User: How does a small protein grip a surface where greasy side chains lie among exposed backbone groups and positive charges? That is the problem posed by this site on bacterial PurS, a subunit of phosphoribosylformylglycinamidine synthase.

The target: MKVRVHVSLKPGVLDPQGRAVHHALEGLGFSGVEDVRVGRLIELEVASETTDAALDEMCRKLLANMVIENYRIEKLETA

The starting minibinder: SPIRTLEELVARQEALVREYVSKSPEGEELVADFREIGEKYLAEGSAEALWAEIQRFLNRLQAAIGAEAFLEYFRRMQRLEMNYIDNQ

Advisor: It has to cover the greasy parts without leaving polar groups stranded. Here the binder's third and fourth helices do that work. All structures and outcomes are predictions, with no measured affinity behind them. Each mutant is compared with the incumbent, the best design so far.

User: Take glutamate in place of Trp51. In the binder's third helix, that tryptophan rests against the target's Arg40, Ile42 and Leu63.

Advisor: The mutant comes out behind in the prediction. Glutamate only grazes Arg40, and the binder's Gln55 loses its hydrogen bond to the backbone of target Leu62. An opposite charge near the arginine apparently cannot replace a broad ring covering three side chains.

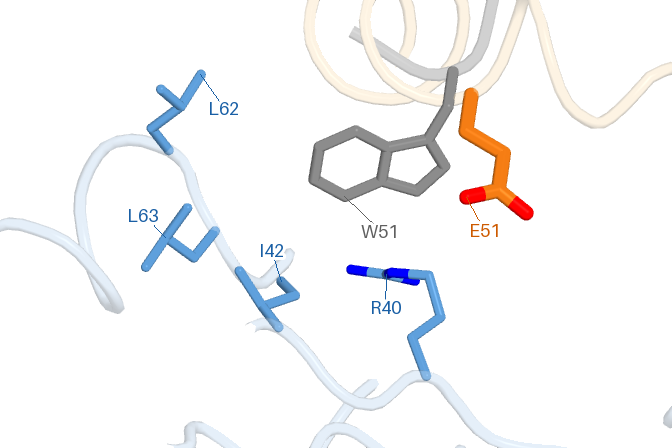
Glutamate (orange) in place of Trp51 (gray), with the target's Arg40, Ile42, Leu62 and Leu63 in blue. Dashes in these pictures mark polar contacts in a single prediction; only those that persist from model to model count as bonds in the text.

User: What about lysine in place of Asp86? Near the end of the fourth helix, the aspartate forms a salt bridge with target Arg19 and a hydrogen bond with target His23.

Advisor: The prediction puts it behind. Lysine finds no lasting partner, so both interactions go, and its positive charge is probably unwelcome beside the arginine.

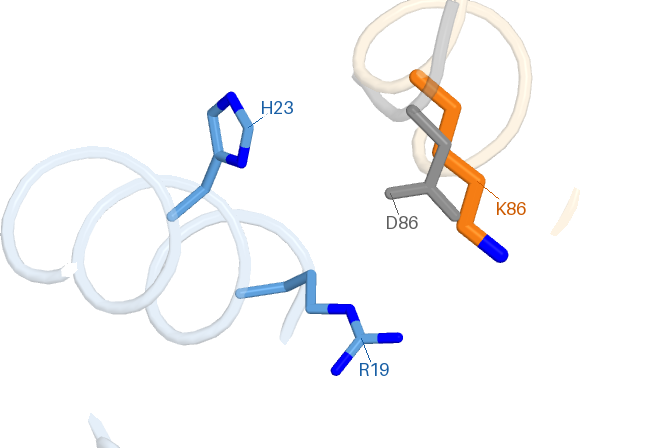
Lysine in place of Asp86, with the target's Arg19 and His23.

User: And arginine in place of Phe74, whose ring projects from the fourth helix onto the target's Val13 and Ile68?

Advisor: That comes out far behind, with no reliable binding arrangement predicted. Those two hydrocarbon side chains likely offer nothing to compensate for burying a charge.

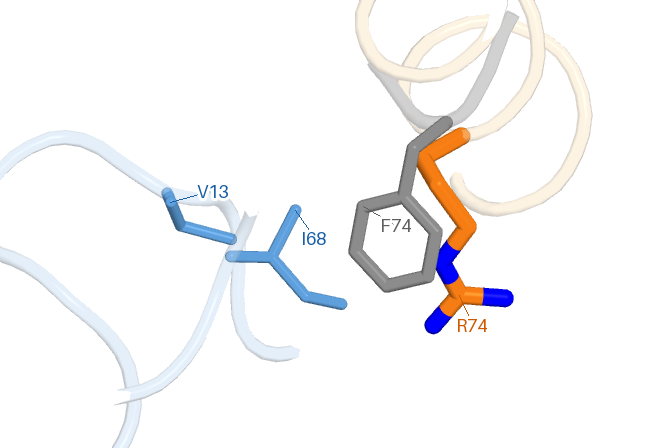
Arginine in place of Phe74, with the target's Val13 and Ile68.

User: Suppose the fourth helix takes methionine in place of Ala67 and phenylalanine in place of Gln78. The alanine just brushes target Val67. The glutamine lies against target Leu14 and Pro16 and hydrogen-bonds to the Leu14 backbone.

Advisor: This pair falls far behind in the prediction, and its placement on the target is uncertain. Phenylalanine's side chain cannot make that hydrogen bond, and methionine might crowd the interface. Either could be responsible.

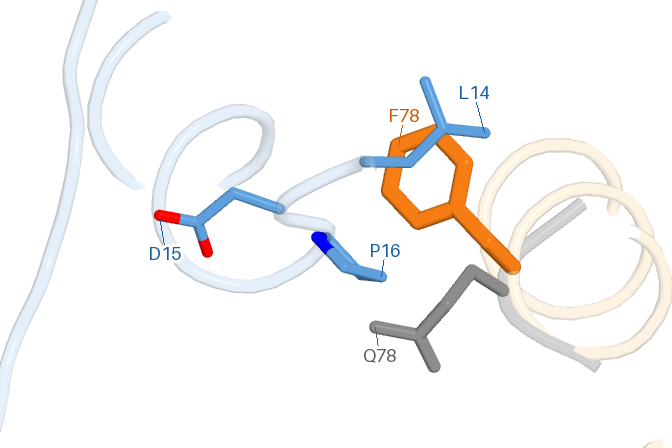
Phenylalanine in place of Gln78, overlaid on the incumbent's pose, with the target's Leu14, Asp15 and Pro16.

User: How about histidine in place of Leu71, with alanine in place of Ile85? In the same helix, the leucine contacts target Val67, and the isoleucine target Pro16 and Ala20.

Advisor: They come out far behind, without a dependable model of the complex. One mutation adds polarity and the other removes bulk, so two hydrophobic contacts may suffer at once. Their shares cannot be separated.

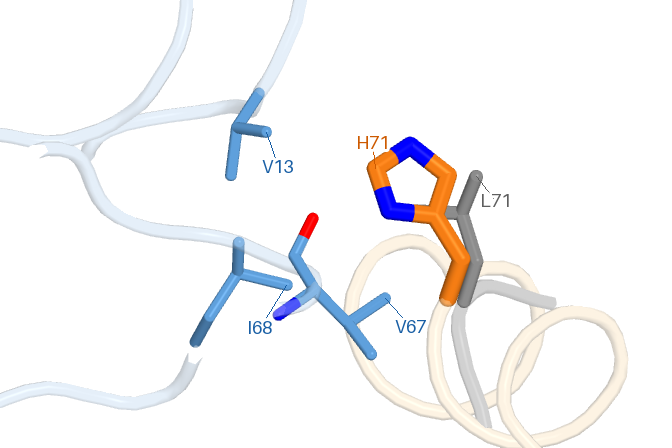
Histidine in place of Leu71, overlaid on the incumbent's pose, with the target's Val13, Val67 and Ile68.

User: Consider tryptophan in place of Phe70 and lysine in place of Arg79, both in the fourth helix. The phenylalanine covers the target's Asn65 and Val67, while the arginine hardly reaches its Leu14.

Advisor: The prediction leaves this mutant far behind and cannot settle where it sits. The larger ring may not fit against that target loop, though the lysine cannot be cleared of blame.

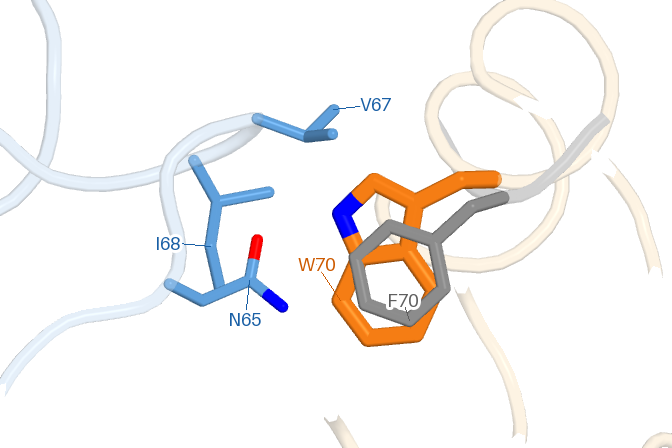
Tryptophan in place of Phe70, overlaid on the incumbent's pose, with the target's Asn65, Val67 and Ile68.

User: What of arginine in place of Phe70 together with asparagine in place of Leu71? Both original residues lean on target Val67, and the phenylalanine also on Asn65.

Advisor: Far behind is where they come out, with no trustworthy docking predicted. Together they turn the valine's nonpolar cover into charged and polar groups, which presumably prefer water.

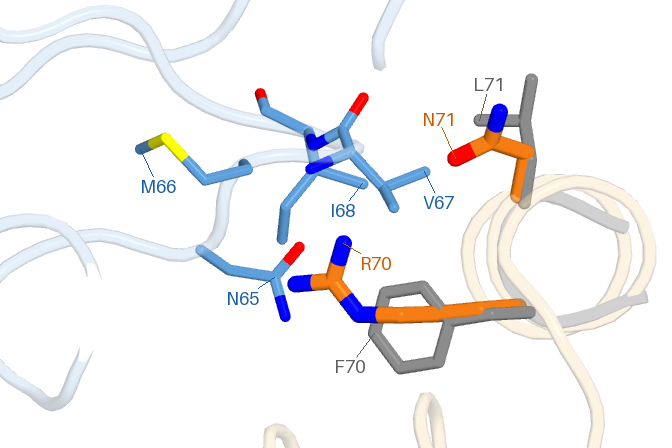
Arginine in place of Phe70 and asparagine in place of Leu71, overlaid on the incumbent's pose, with the target's Asn65, Met66, Val67 and Ile68.

User: Now aspartate in place of Gln62, plus valine in place of Ile85. This third-helix glutamine hydrogen-bonds to target Asn65 and rests on Val67. The isoleucine meets target Pro16 and Ala20.

Advisor: The combination lands far behind in the prediction, lacking a convincing bound position. Both side chains get shorter and one gains a charge, but this mutant alone cannot say which change matters.

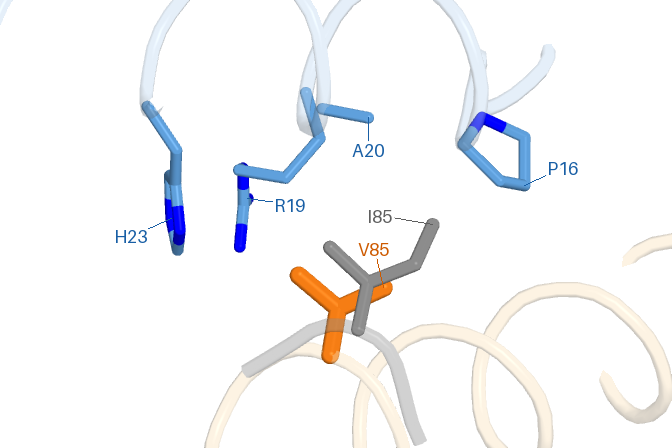
Valine in place of Ile85, overlaid on the incumbent's pose, with the target's Pro16, Arg19, Ala20 and His23.

User: Take tyrosine in place of Leu58 and glutamine in place of Asp86. The leucine, in the third helix, skims target Asn65, and the aspartate pairs with target Arg19 and His23.

Advisor: This one comes out behind in the prediction. Tyrosine still only skims Asn65, and glutamine holds on to nothing. As with lysine at 86, the lost salt bridge and hydrogen bond are a plausible cause, although tyrosine may contribute.

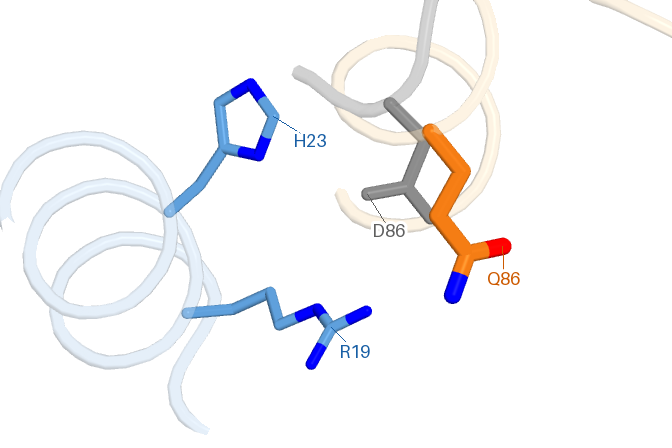
Glutamine in place of Asp86, with the target's Arg19 and His23.

User: What does glutamate in place of Gln62 do by itself, at that contact with the target's Asn65 and Val67?

Advisor: It drops far behind, and the prediction finds no secure way to seat it. The two side chains are nearly the same shape, which suggests that a negative charge suits this spot less well than a neutral amide.

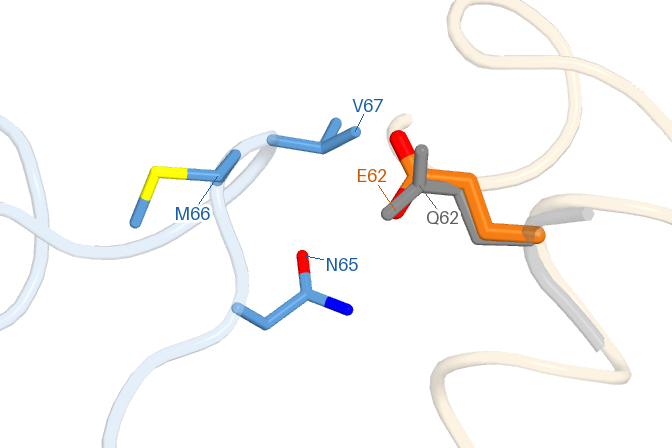
Glutamate in place of Gln62, overlaid on the incumbent's pose, with the target's Asn65, Met66 and Val67.

User: And aspartate in place of Glu48, with valine in place of Ile85? The glutamate, in the third helix, has no consistent target partner. The isoleucine sits on target Pro16 and Ala20.

Advisor: This mutant comes out ahead in the prediction and becomes the incumbent, carrying both mutations forward. Asp48 has no regular partner either, and Val85 keeps only the contact with Ala20. The contacts don't explain the gain, and neither mutation can claim it alone.

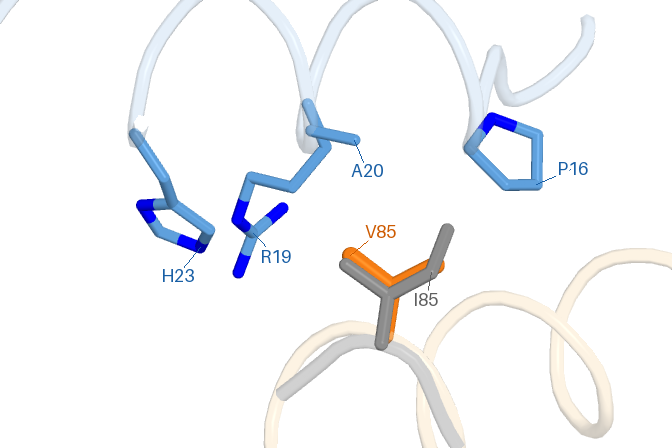
Valine in place of Ile85, with the target's Pro16, Arg19, Ala20 and His23.

User: On that background, what about isoleucine in place of Ala52, a third-helix residue that scarcely reaches target Leu62?

Advisor: The prediction puts it ahead, so Ile52 joins the incumbent. It nestles against Leu62, probably filling space that alanine left open. Elsewhere, the binder's Val85 picks up target Pro16, while its Asn59 loses a hydrogen bond to target Asn65 and its Gln78 stops packing against target Leu14.

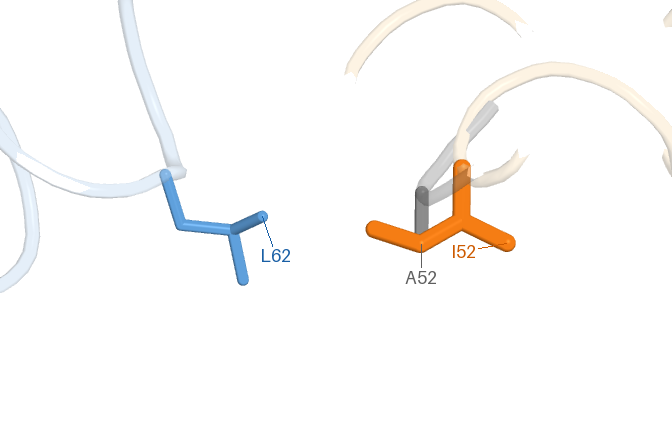
Isoleucine in place of Ala52, with the target's Leu62.

User: Suppose aspartate in place of Gln62 now comes alone. The glutamine still bonds to target Asn65 and lies on Val67.

Advisor: It comes out behind in the prediction. Aspartate keeps the hydrogen bond but loses the valine contact. The binder also gains hydrogen bonds from Gln55 to target Glu69 and from Asn59 to target Asn65, yet these do not make up the difference. Both acids have now fared worse here, perhaps because charge sits poorly beside the valine.

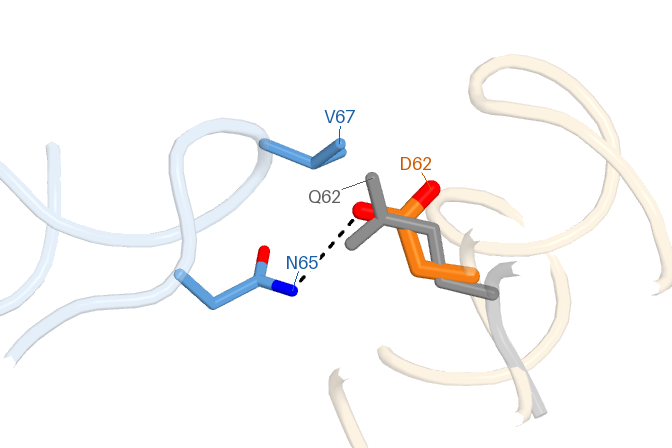
Aspartate in place of Gln62, with the target's Asn65 and Val67.

User: How does aspartate in place of Gln55 fare? From the third helix, the glutamine hydrogen-bonds to the backbone of target Leu62.

Advisor: It ends up far behind, with no credible complex predicted. Aspartate is shorter and cannot donate a hydrogen bond, so it likely fails to satisfy that backbone. The target's nearby Glu69 may also repel it.

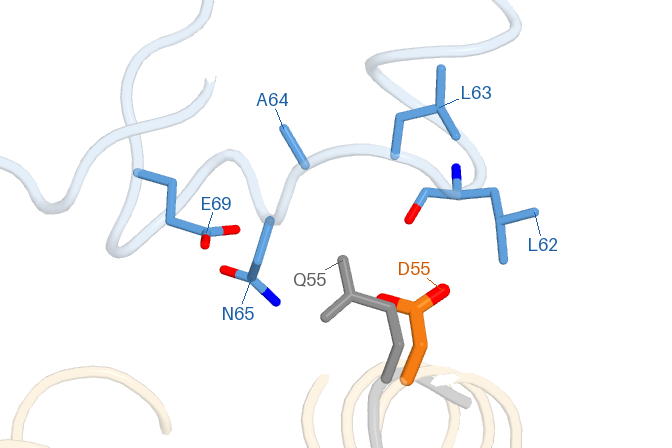
Aspartate in place of Gln55, overlaid on the incumbent's pose, with the target's Leu62, Leu63, Ala64, Asn65 and Glu69.

User: What about valine in place of Phe74, the ring spanning target Val13 and Ile68?

Advisor: In the prediction it trails far behind. Valine touches Ile68 but no longer Val13, although the binder's Gln78 regains its packing against target Leu14. Taken with the arginine result, this suggests that the position needs both size and nonpolar character.

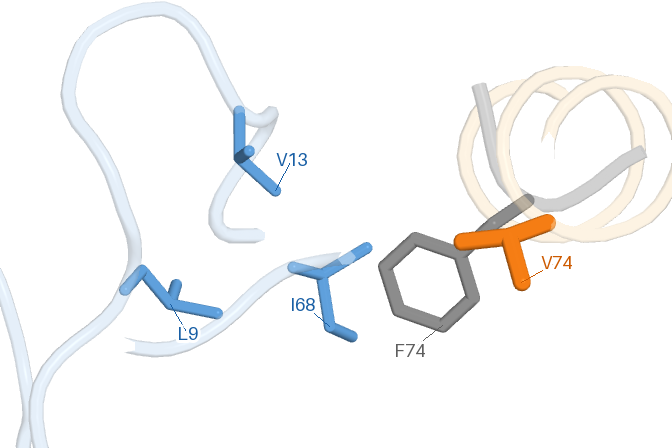
Valine in place of Phe74, with the target's Leu9, Val13 and Ile68.

User: Consider leucine in place of Ile52, which lies against target Leu62.

Advisor: Leucine comes out ahead in the prediction and enters the incumbent. It keeps the Leu62 contact, and the binder's Asp48 now forms a salt bridge with target Arg40. Leucine generally suits helices better than isoleucine, and its different branching may let this one settle where the charges can meet.

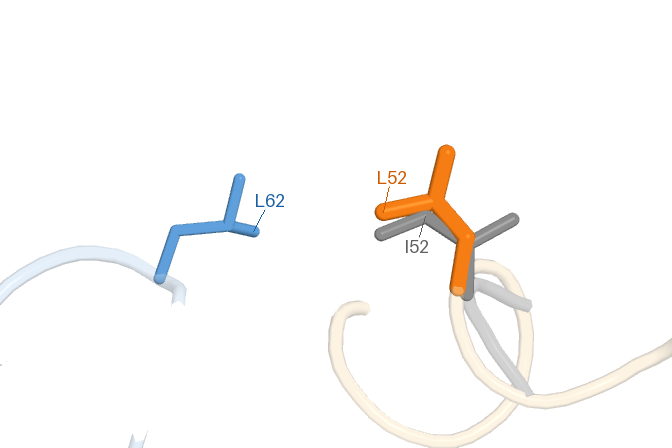
Leucine in place of Ile52, with the target's Leu62.

User: And phenylalanine in place of Met77, a fourth-helix residue with no sustained target contact?

Advisor: The two come out about level in the prediction, so the incumbent keeps methionine. The ring doesn't engage the target either, which probably explains why little changes.

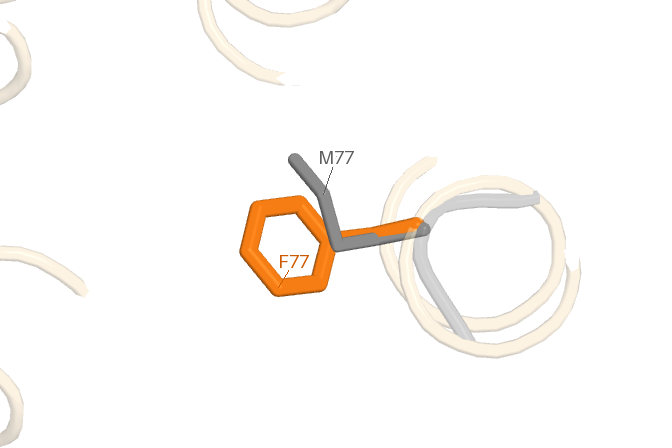
Phenylalanine in place of Met77, with no target residue close enough to draw.

User: Which design is best overall?

Advisor: The incumbent with aspartate in place of Glu48, leucine in place of Ala52 and valine in place of Ile85. It comes out far ahead of the start in the prediction, and its interface is modelled with confidence.

Its sequence: SPIRTLEELVARQEALVREYVSKSPEGEELVADFREIGEKYLAEGSADALWLEIQRFLNRLQAAIGAEAFLEYFRRMQRLEMNYVDNQ

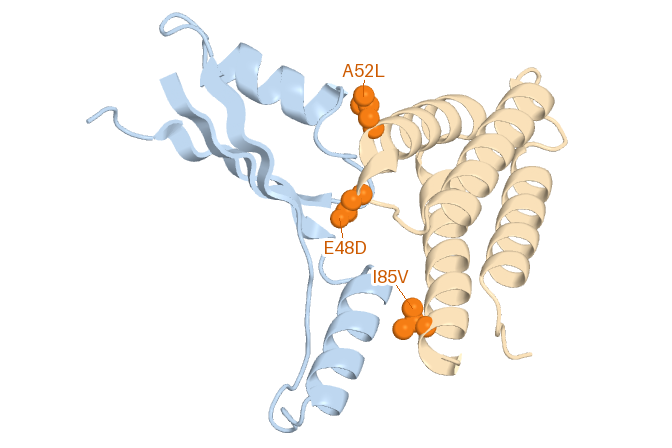
The final complex, with the target pale blue, the binder pale orange and the side chains that differ from the start as orange spheres.

User: So what does this target want from a binder?

Advisor: The predictions favor large nonpolar side chains at the main contacts: Trp51 over the target's Arg40, Ile42 and Leu63, Phe74 across its Val13 and Ile68, and leucine at 52 against its Leu62. The binder's Phe70 and Leu71 cover target Val67, though they were changed only in double mutants. Its Glu81, Met82 and Val85 gather around target Pro16, with only position 85 varied.

Among polar contacts, the predictions favor neutral glutamines at binder positions 55 and 62, bonding to the target's Leu62 backbone and Asn65. The binder's Asn59 and Gln78 add bonds to the backbone of target Lys61 and Leu14. Acids fit at the ends of the interface, where Asp86 meets target Arg19 and Asp48 meets target Arg40.

The predictions argue against trading the rings at 51 and 74 for charges, shrinking Phe74, putting acids at 55 or 62, and giving up the aspartate at 86.